User: The target is a CopG-family ribbon-helix-helix protein from Sporolituus thermophilus: MEEKVSFRVTAEQKNRLMRLADLTNKSLSDYARDAALSFSTNCDSDFAKIEKITNDILADIIYIKKFQYVVTRLALFIVNEYTKDSKKTMEYFHEILADANEKFDEKGE

The starting antibody Fv is: VH: EVQLVESGGGLVQPGGSLRLSCAASGFKIRDYDSTWVRQAPGKGLEWVSVINLFGVTDYADSVKGRFTISRHNSKNTLFLQMNSLRAEDTAVYYCARDGLFGDMDVWGQGTTVTVSS VL: DIQMTQSPSSLSASVGDRVTITCRASQSVLKFLNWYQQKPGKAPKLLIFAADNLETGAPSRFSGSGSGTDFTLTISSLQPEDFATYYCQQHDLLGYSTFGQGTKLEIK

The predicted pose of the binder on its target:
């Protein structure tokens, strides 16, 4: 037993649907039914893809932050071994950090 | 004047929870690493947790999964959320400011946590 | 996991003595080794950072040396206010840290 579903569209929308159906070698009715029934599946698949990409990006960000911290520590160790002035090195680092934070805040407007 | 002040200690039953706070003044907490260190009665110092200046956290194995370090930069305050507390968590808890050599140059006065039935 | 072993665990000494406390790491910590003094009922106080740098305000009779695995804290002439517990502390590249078990310095 087949049932009928119908909906109203503008003339422009109908012509567009007809062109899309023709491009896929389908009747107007077959194209519209197939597109409507696949919408929920495409949304669920898109959410799954977005979740995976988001989790991958978060893992990469954590890794980058750890590497950045290690590089910062090694640079300060090298400067300390060369200058033997750890207090001045740390003061300069904090001045640079504070200046960078202010400039980023200004750009954030 | 650079200062750290802990609060939130107290008596709690095993399995309970407590939230410690550490208010910083005279410097911006976002510019340093921040650390919790504890000391059980009559015992030595035990490192508990760190949050580094980039927001990466780490924990001693004895508290991992139960404790959560966090900070609120606009309030200039460090926190330690302690869950599933055990008798062996009984200690004075200090917060400290760390330089990038791990040098804890500013310490709070400590807050006492007692976990007992 | 890096273990820190201090020697001795306790020490009796007289005012004016030269005192040496050692700290050994189970693996190299480069120069990321700090020393603290703690008096009863007080928070610890930083004395030496990065193995051999004297903290501002710490007495000049305190000095540190070493790198890698073996480190030494020296008090050149012991004063009455130096009777306390001393801790070494290592700090890895990711910010994980461990303390030695402490050395209690007592009056003889």
């Amino acid at each position: 037993m087949e049932e009928k579903v119908s909906f109203r569209v503008t003339a422009e929308q109908k012509n567009r649907l007809m062109r899309l159906a023709d491009l896929t070698n389908k009747s107007l009715s077959d194209y519209a039914r197939d597109a409507a029934l696949s919408f929920s599946t495409n949304c669920d698949s898109d959410f799954a893809k977005i979740e995976k990409i988001t989790n991958d990006i978060l893992a990469d960000i954590i890794y980058i932050k750890k590497f950045q911290y290690v590089v910062t520590r090694l640079a300060l160790f090298i400067v300390n071994e060369y200058t033997k002035d750890s207090k001045k090195t740390m003061e300069y680092f904090h001045e640079i950090l504070a200046d960078a934070n202010e400039k980023f805040d200004e750009k954030g407007e | 004047e650079v200062q750290l002040v802990e609060s939130g200690g107290g008596l709690v039953q095993p399995g309970g929870s407590l939230r410690l706070s550490c208010a910083a003044s005279g410097f911006k907490i976002r510019d340093y690493d921040s650390t919790w260190v504890r000391q059980a009665p009559g015992k030595g110092l035990e490192w508990v947790s760190v949050i580094n200046l980039f927001g990466v956290t780490d924990y001693a194995d004895s508290v991992k999964g139960r404790f959560t370090i966090s900070r609120h930069n606009s309030k200039n305050t460090l926190f330690l959320q302690m869950n599933s507390l055990r008798a062996e968590d009984t200690a004075v808890y200090y917060c400290a400011r760390d330089g990038l050599f791990g040098d804890m140059d500013v310490w709070g006065q400590g807050t006492t946590v007692t976990v007992s039935s | 996991d890096i273990q820190m072993t201090q020697s001795p665990s306790s020490l009796s000494a007289s005012v004016g003595d030269r005192v040496t406390i050692t700290c050994r790491a189970s693996q190299s910590v480069l120069k990321f080794l700090n020393w603290y003094q703690q008096k009863p009922g007080k928070a610890p106080k930083l004395l030496i950072f990065a193995a051999d740098n004297l903290e501002t305000g710490a007495p000049s009779r305190f000095s540190g040396s070493g790198s890698g695995t073996d480190f030494t804290l020296t008090i050149s002439s012991l004063q009455p206010e130096d009777f306390a517990t001393y801790y070494c502390q290592q700090h890895d590249l990711l910010g994980y840290s461990t303390f030695g078990q402490g050395t209690k310095l007592e009056i003889k």

Where is the site?

Reply: It is a helical surface between target Lys65 and Asp105, though the starting antibody has no reliable pose. All structures and binding effects here are predicted, not measured. HC and LC mark the antibody's heavy and light chains, each numbered sequentially; unmarked residues are the target's.

User: The first candidate has threonine in place of HC Ser34, alanine in place of HC Val56 and asparagine in place of LC Asp92. What happens?

Reply: Together they give a predicted loss. The pose remains uncertain, and no single mutation can be blamed.

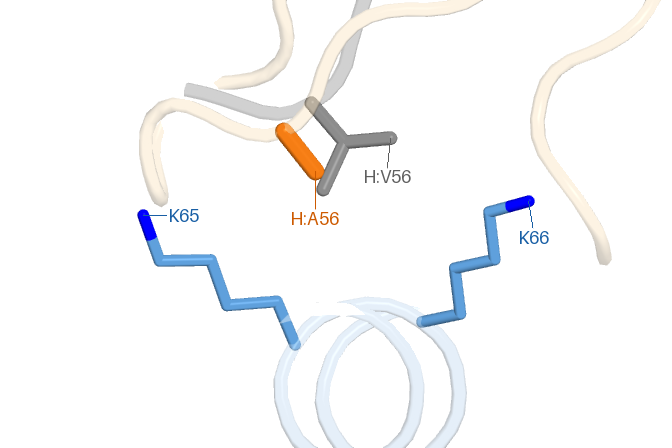
Alanine in place of HC Val56 near Lys65 and Lys66, with the old side chain gray, the new orange and target residues blue. Each close-up shows one of several predicted models, with close polar atoms joined by dashes; the text follows the consensus of the predictions, so the two can differ.

User: And lysine in place of HC Arg30?

Reply: It is predicted to weaken binding despite keeping the charge. Neither version settles into a pose that could explain why.

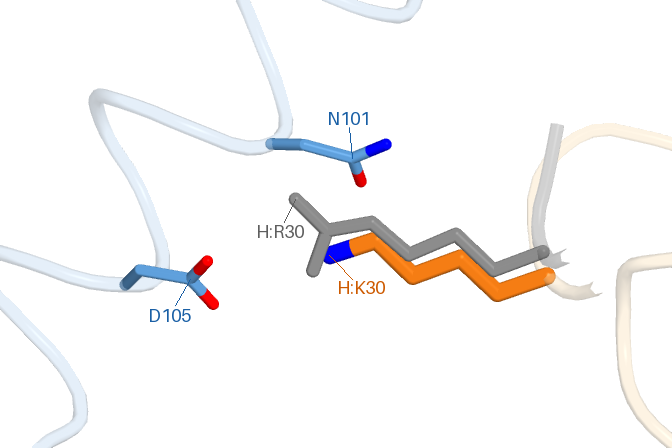
Lysine in place of HC Arg30, with Asn101 and Asp105.

User: What about isoleucine in place of HC Leu53, in CDR-H2?

Reply: This candidate is predicted to bind more tightly and becomes the current lead. A credible pose emerges, with isoleucine against Tyr69 and Leu97. Branching nearer the backbone may suit that hydrophobic patch.

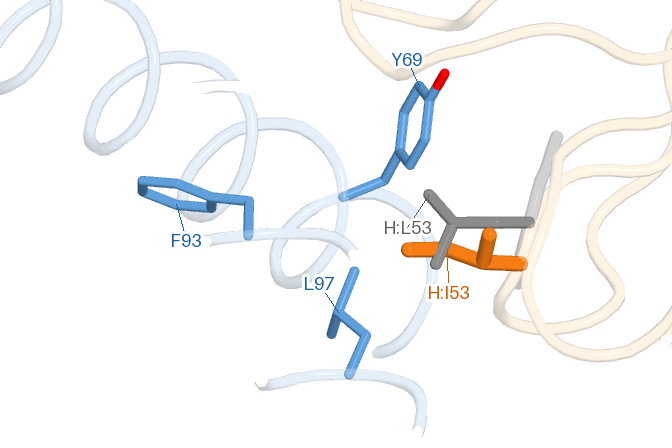
Isoleucine in place of HC Leu53, with Tyr69, Phe93 and Leu97.

User: Then valine in place of that HC Ile53?

Reply: The mutation is predicted to be harmful, and the pose becomes uncertain again. Valine branches similarly but is a carbon shorter, so reach probably matters too.

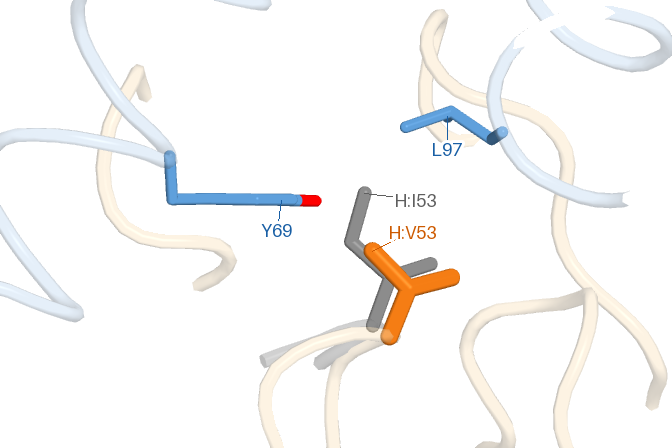
Valine in place of HC Ile53, with Tyr69 and Leu97.

User: HC Gly99, in CDR-H3, grazes Met90 and His94. What does threonine in its place do?

Reply: It is predicted to be neutral, so glycine stays. Threonine only brushes Met90, while contacts gained and lost elsewhere may cancel.

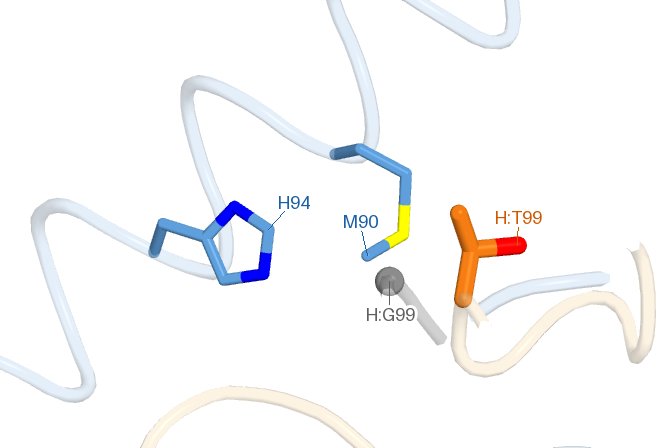
Threonine in place of HC Gly99, with Met90 and His94.

User: HC Asp31, in CDR-H1, rests on Ala98 and hydrogen-bonds to Asn101. How does asparagine in its place fare?

Reply: No real change is predicted, and it is not kept. Both contacts persist, joined by a backbone hydrogen bond with His94, so the charge seems dispensable.

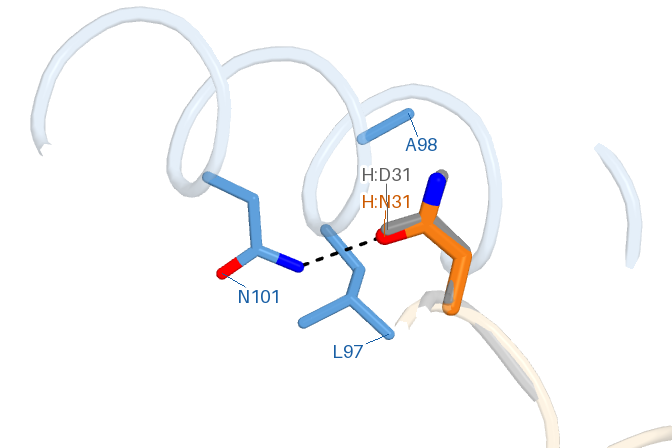
Asparagine in place of HC Asp31, with Leu97, Ala98 and Asn101.

User: HC Phe54 lies against Lys65, Gln68 and Tyr69. Suppose isoleucine takes its place?

Reply: That brings a large predicted loss, with no dependable pose. Isoleucine may lack the broad, flat face needed to cover these residues.

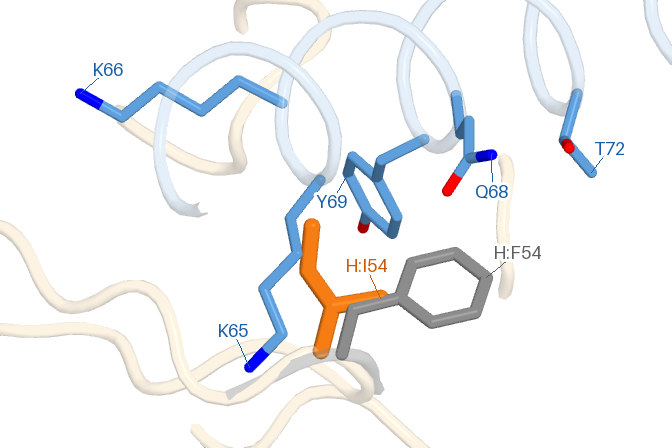
Isoleucine in place of HC Phe54, with Lys65, Gln68 and Tyr69.

User: And leucine in place of HC Phe54?

Reply: The candidate is predicted to bind far more weakly, again without a settled pose. Hydrophobicity alone appears insufficient.

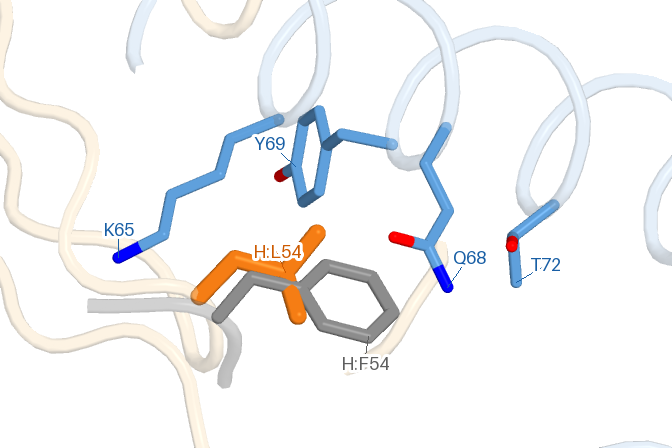
Leucine in place of HC Phe54, with Lys65, Gln68 and Tyr69.

User: Framework residue LC Phe49 touches Ser86, Lys87 and Met90. What about glutamine in its place?

Reply: This is predicted to be harmless but no improvement, so phenylalanine stays. Glutamine hydrogen-bonds to Asn80 and Ser86, perhaps offsetting lost packing. Elsewhere, HC Arg30 loses its salt bridge to Asp105 and HC Ile53 reaches Phe93.

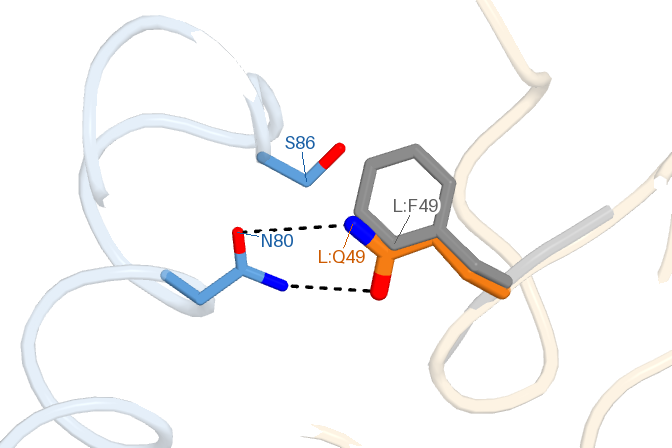
Glutamine in place of LC Phe49, with Asn80 and Ser86, the old binder overlaid on the new pose.

User: What does aspartate in place of HC Phe54 do beside Lys65, Gln68 and Tyr69?

Reply: It is predicted to be strongly deleterious, leaving no trustworthy pose. Any attraction to Lys65 apparently cannot replace the ring.

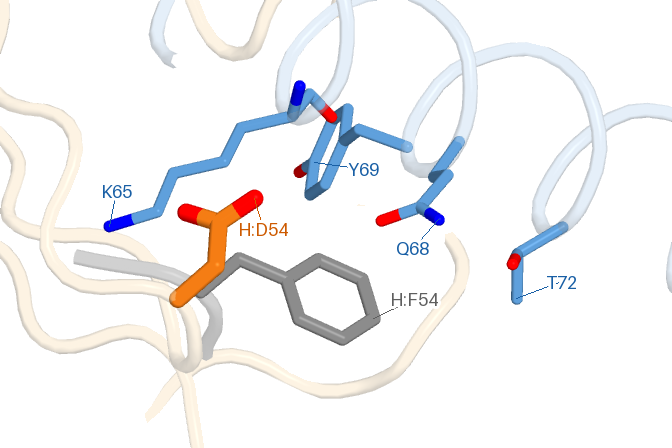
Aspartate in place of HC Phe54, with Lys65, Gln68 and Tyr69.

User: LC Leu30 only skims Phe77. How about tryptophan in its place?

Reply: Predicted binding hardly moves, and leucine stays. Tryptophan and LC Phe32 both settle against Phe77, while HC Asp103 leaves Met90. More contact here need not mean a benefit.

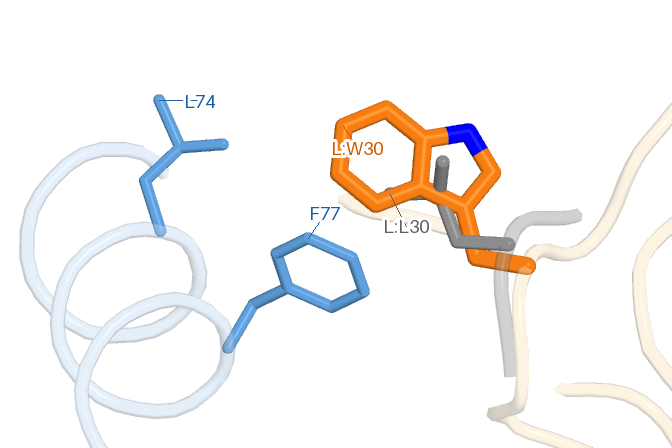
Tryptophan in place of LC Leu30, with Leu74 and Phe77.

User: LC His91, in CDR-L3, presses against Arg73 and hydrogen-bonds to it. What happens with serine in its place?

Reply: A predicted gain makes this the current lead. Serine keeps the hydrogen bond with less bulk, possibly giving Arg73 room to form its new salt bridge with HC Asp33. HC Tyr32 also gains a hydrogen bond to His94, and LC Phe32 meets Phe77.

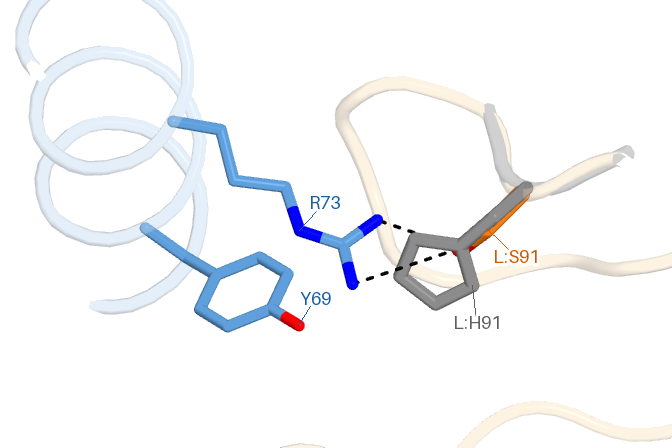
Serine in place of LC His91, with Tyr69 and Arg73.

User: HC Phe101 sits against Leu76, Asn80, Ser86 and Met90. And tryptophan in its place?

Reply: It is predicted to strengthen binding and joins the current lead. The larger ring keeps those contacts, reaches Phe77 in this pose and hydrogen-bonds to the Ser86 backbone, which phenylalanine's ring cannot do. That seems to outweigh losing the HC Asp33 salt bridge.

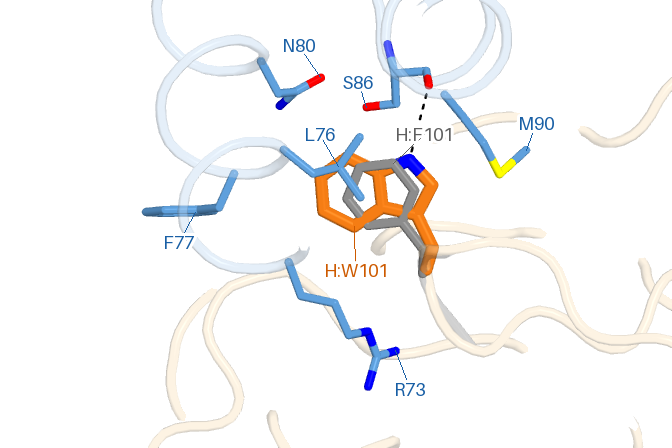
Tryptophan in place of HC Phe101, with Leu76, Phe77, Asn80, Ser86 and Met90.

User: On this lead, what does asparagine do in place of HC Asp31, still touching Ala98 and Asn101?

Reply: It is again predicted to be neutral and is set aside. The same backbone hydrogen bond with His94 appears, apparently worth little alone.

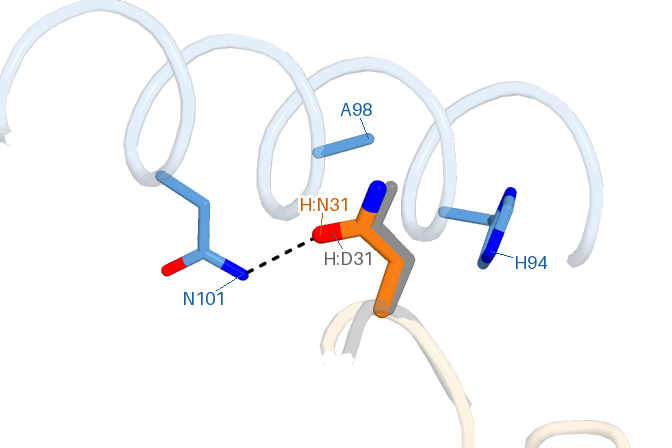
Asparagine in place of HC Asp31, with His94, Ala98 and Asn101.

User: Now combine that mutation with threonine in place of HC Gly99, which grazes Met90, and serine in place of LC Asn53, which touches and hydrogen-bonds to Ser86.

Reply: The trio is predicted to be beneficial, and all three enter the current lead. HC Asn31 bonds as before, HC Thr99 packs against Met90, and LC Ser53 keeps the Ser86 hydrogen bond. HC Leu100 trades Leu97 for Thr72 and His94, while HC Tyr32 loses its hydrogen bond. Neither HC mutation shows a predicted gain alone, but the serine is never isolated, so credit stays with the combination.

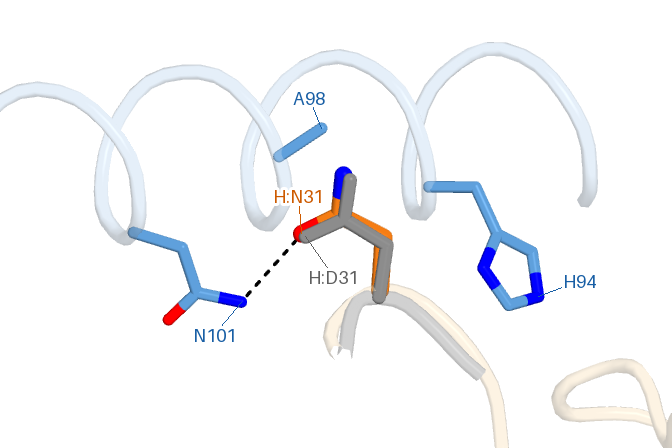
Asparagine in place of HC Asp31 in the combined candidate, with His94, Ala98 and Asn101.

User: HC Gly102 makes slight contact with Arg73. What about tyrosine in its place?

Reply: This is predicted to weaken binding sharply, and the pose is no longer reliable. The ring may not fit, or the loop may need glycine's flexibility.

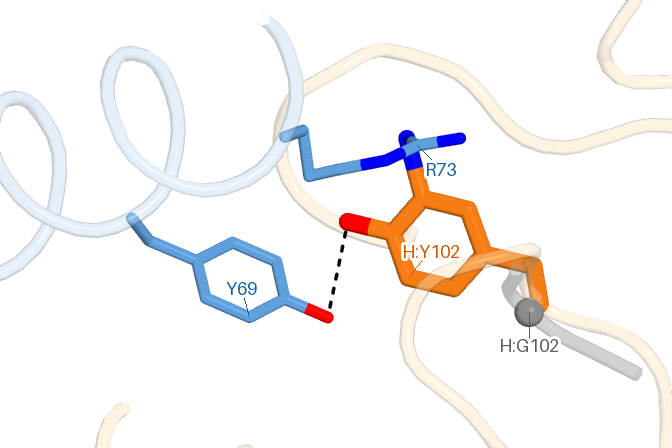
Tyrosine in place of HC Gly102, with Tyr69 and Arg73.

User: HC Trp101 contacts Leu76, Asn80, Met90 and Ser86, including its backbone. And valine in its place?

Reply: The result is a large predicted loss. Valine gives up Met90 and the hydrogen bond, and the distant HC Arg30 salt bridge disappears. With tryptophan ahead of phenylalanine and valine far behind, this spot seems to reward a large ring.

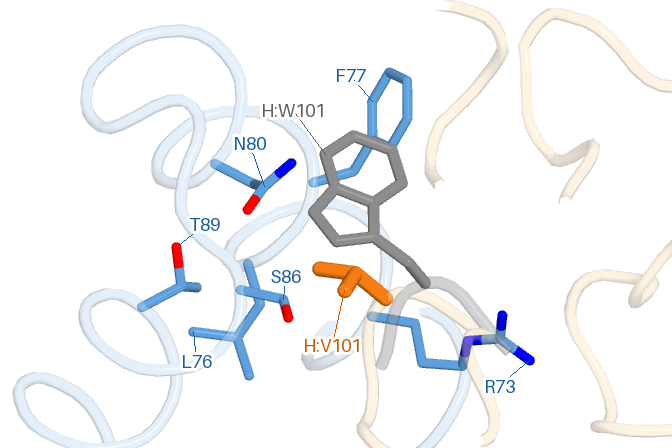
Valine in place of HC Trp101, with Leu76, Asn80 and Ser86, the old binder overlaid on the new pose.

User: Take histidine in place of HC Asn52, which touches Tyr69, asparagine in place of HC Thr99, which touches Met90, and isoleucine in place of LC Tyr96, which has no lasting contact. What follows?

Reply: Predicted binding is about the same, so none is kept. Each position retains its partner or lack of one, and HC Leu100 returns to Leu97 from Thr72 and His94. Individual effects could be small or could cancel.

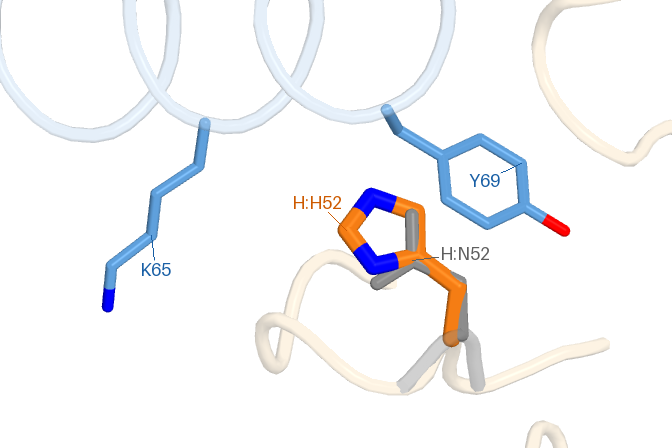
Histidine in place of HC Asn52, with Lys65 and Tyr69.

User: Which design comes out best?

Reply: The one carrying HC Asn31, HC Ile53, HC Thr99, HC Trp101, LC Ser53 and LC Ser91. It is predicted to bind far more tightly than the start, with moderate confidence in its interface.

Its sequence is: VH: EVQLVESGGGLVQPGGSLRLSCAASGFKIRNYDSTWVRQAPGKGLEWVSVINIFGVTDYADSVKGRFTISRHNSKNTLFLQMNSLRAEDTAVYYCARDTLWGDMDVWGQGTTVTVSS VL: DIQMTQSPSSLSASVGDRVTITCRASQSVLKFLNWYQQKPGKAPKLLIFAADSLETGAPSRFSGSGSGTDFTLTISSLQPEDFATYYCQQSDLLGYSTFGQGTKLEIK

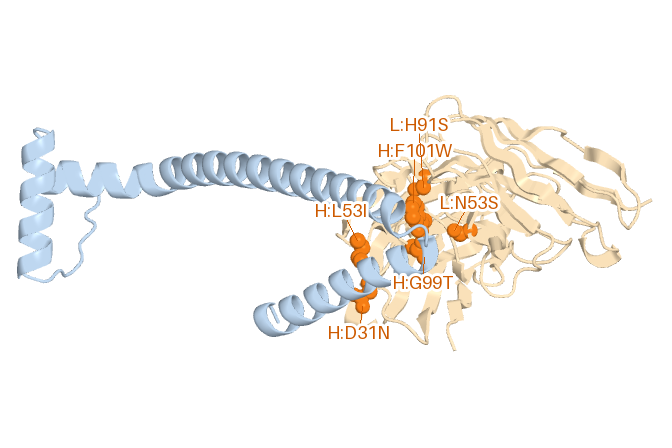
The final complex, with the target pale blue, the binder pale orange and side chains that differ from the start as orange spheres.

User: So what does this target want from a binder?

Reply: The predictions favor two aromatic anchors: phenylalanine at HC 54 against Gln68, Tyr69 and Leu97, and tryptophan at HC 101 among Leu76, Asn80, Ser86 and Met90. They also favor isoleucine at HC 53 on Tyr69 and Leu97, a small hydrogen-bonding serine at LC 91 beside Arg73, and arginine at HC 30, which pairs with Asp105. HC Leu100 and LC Phe32 add packing in the model, though neither is varied.

HC 31, HC 99, LC 30 and LC 49 appear more tolerant. The predictions argue against smaller, nonaromatic residues at either anchor, leucine or valine at HC 53, lysine at HC 30, and a bulky ring in place of HC Gly102.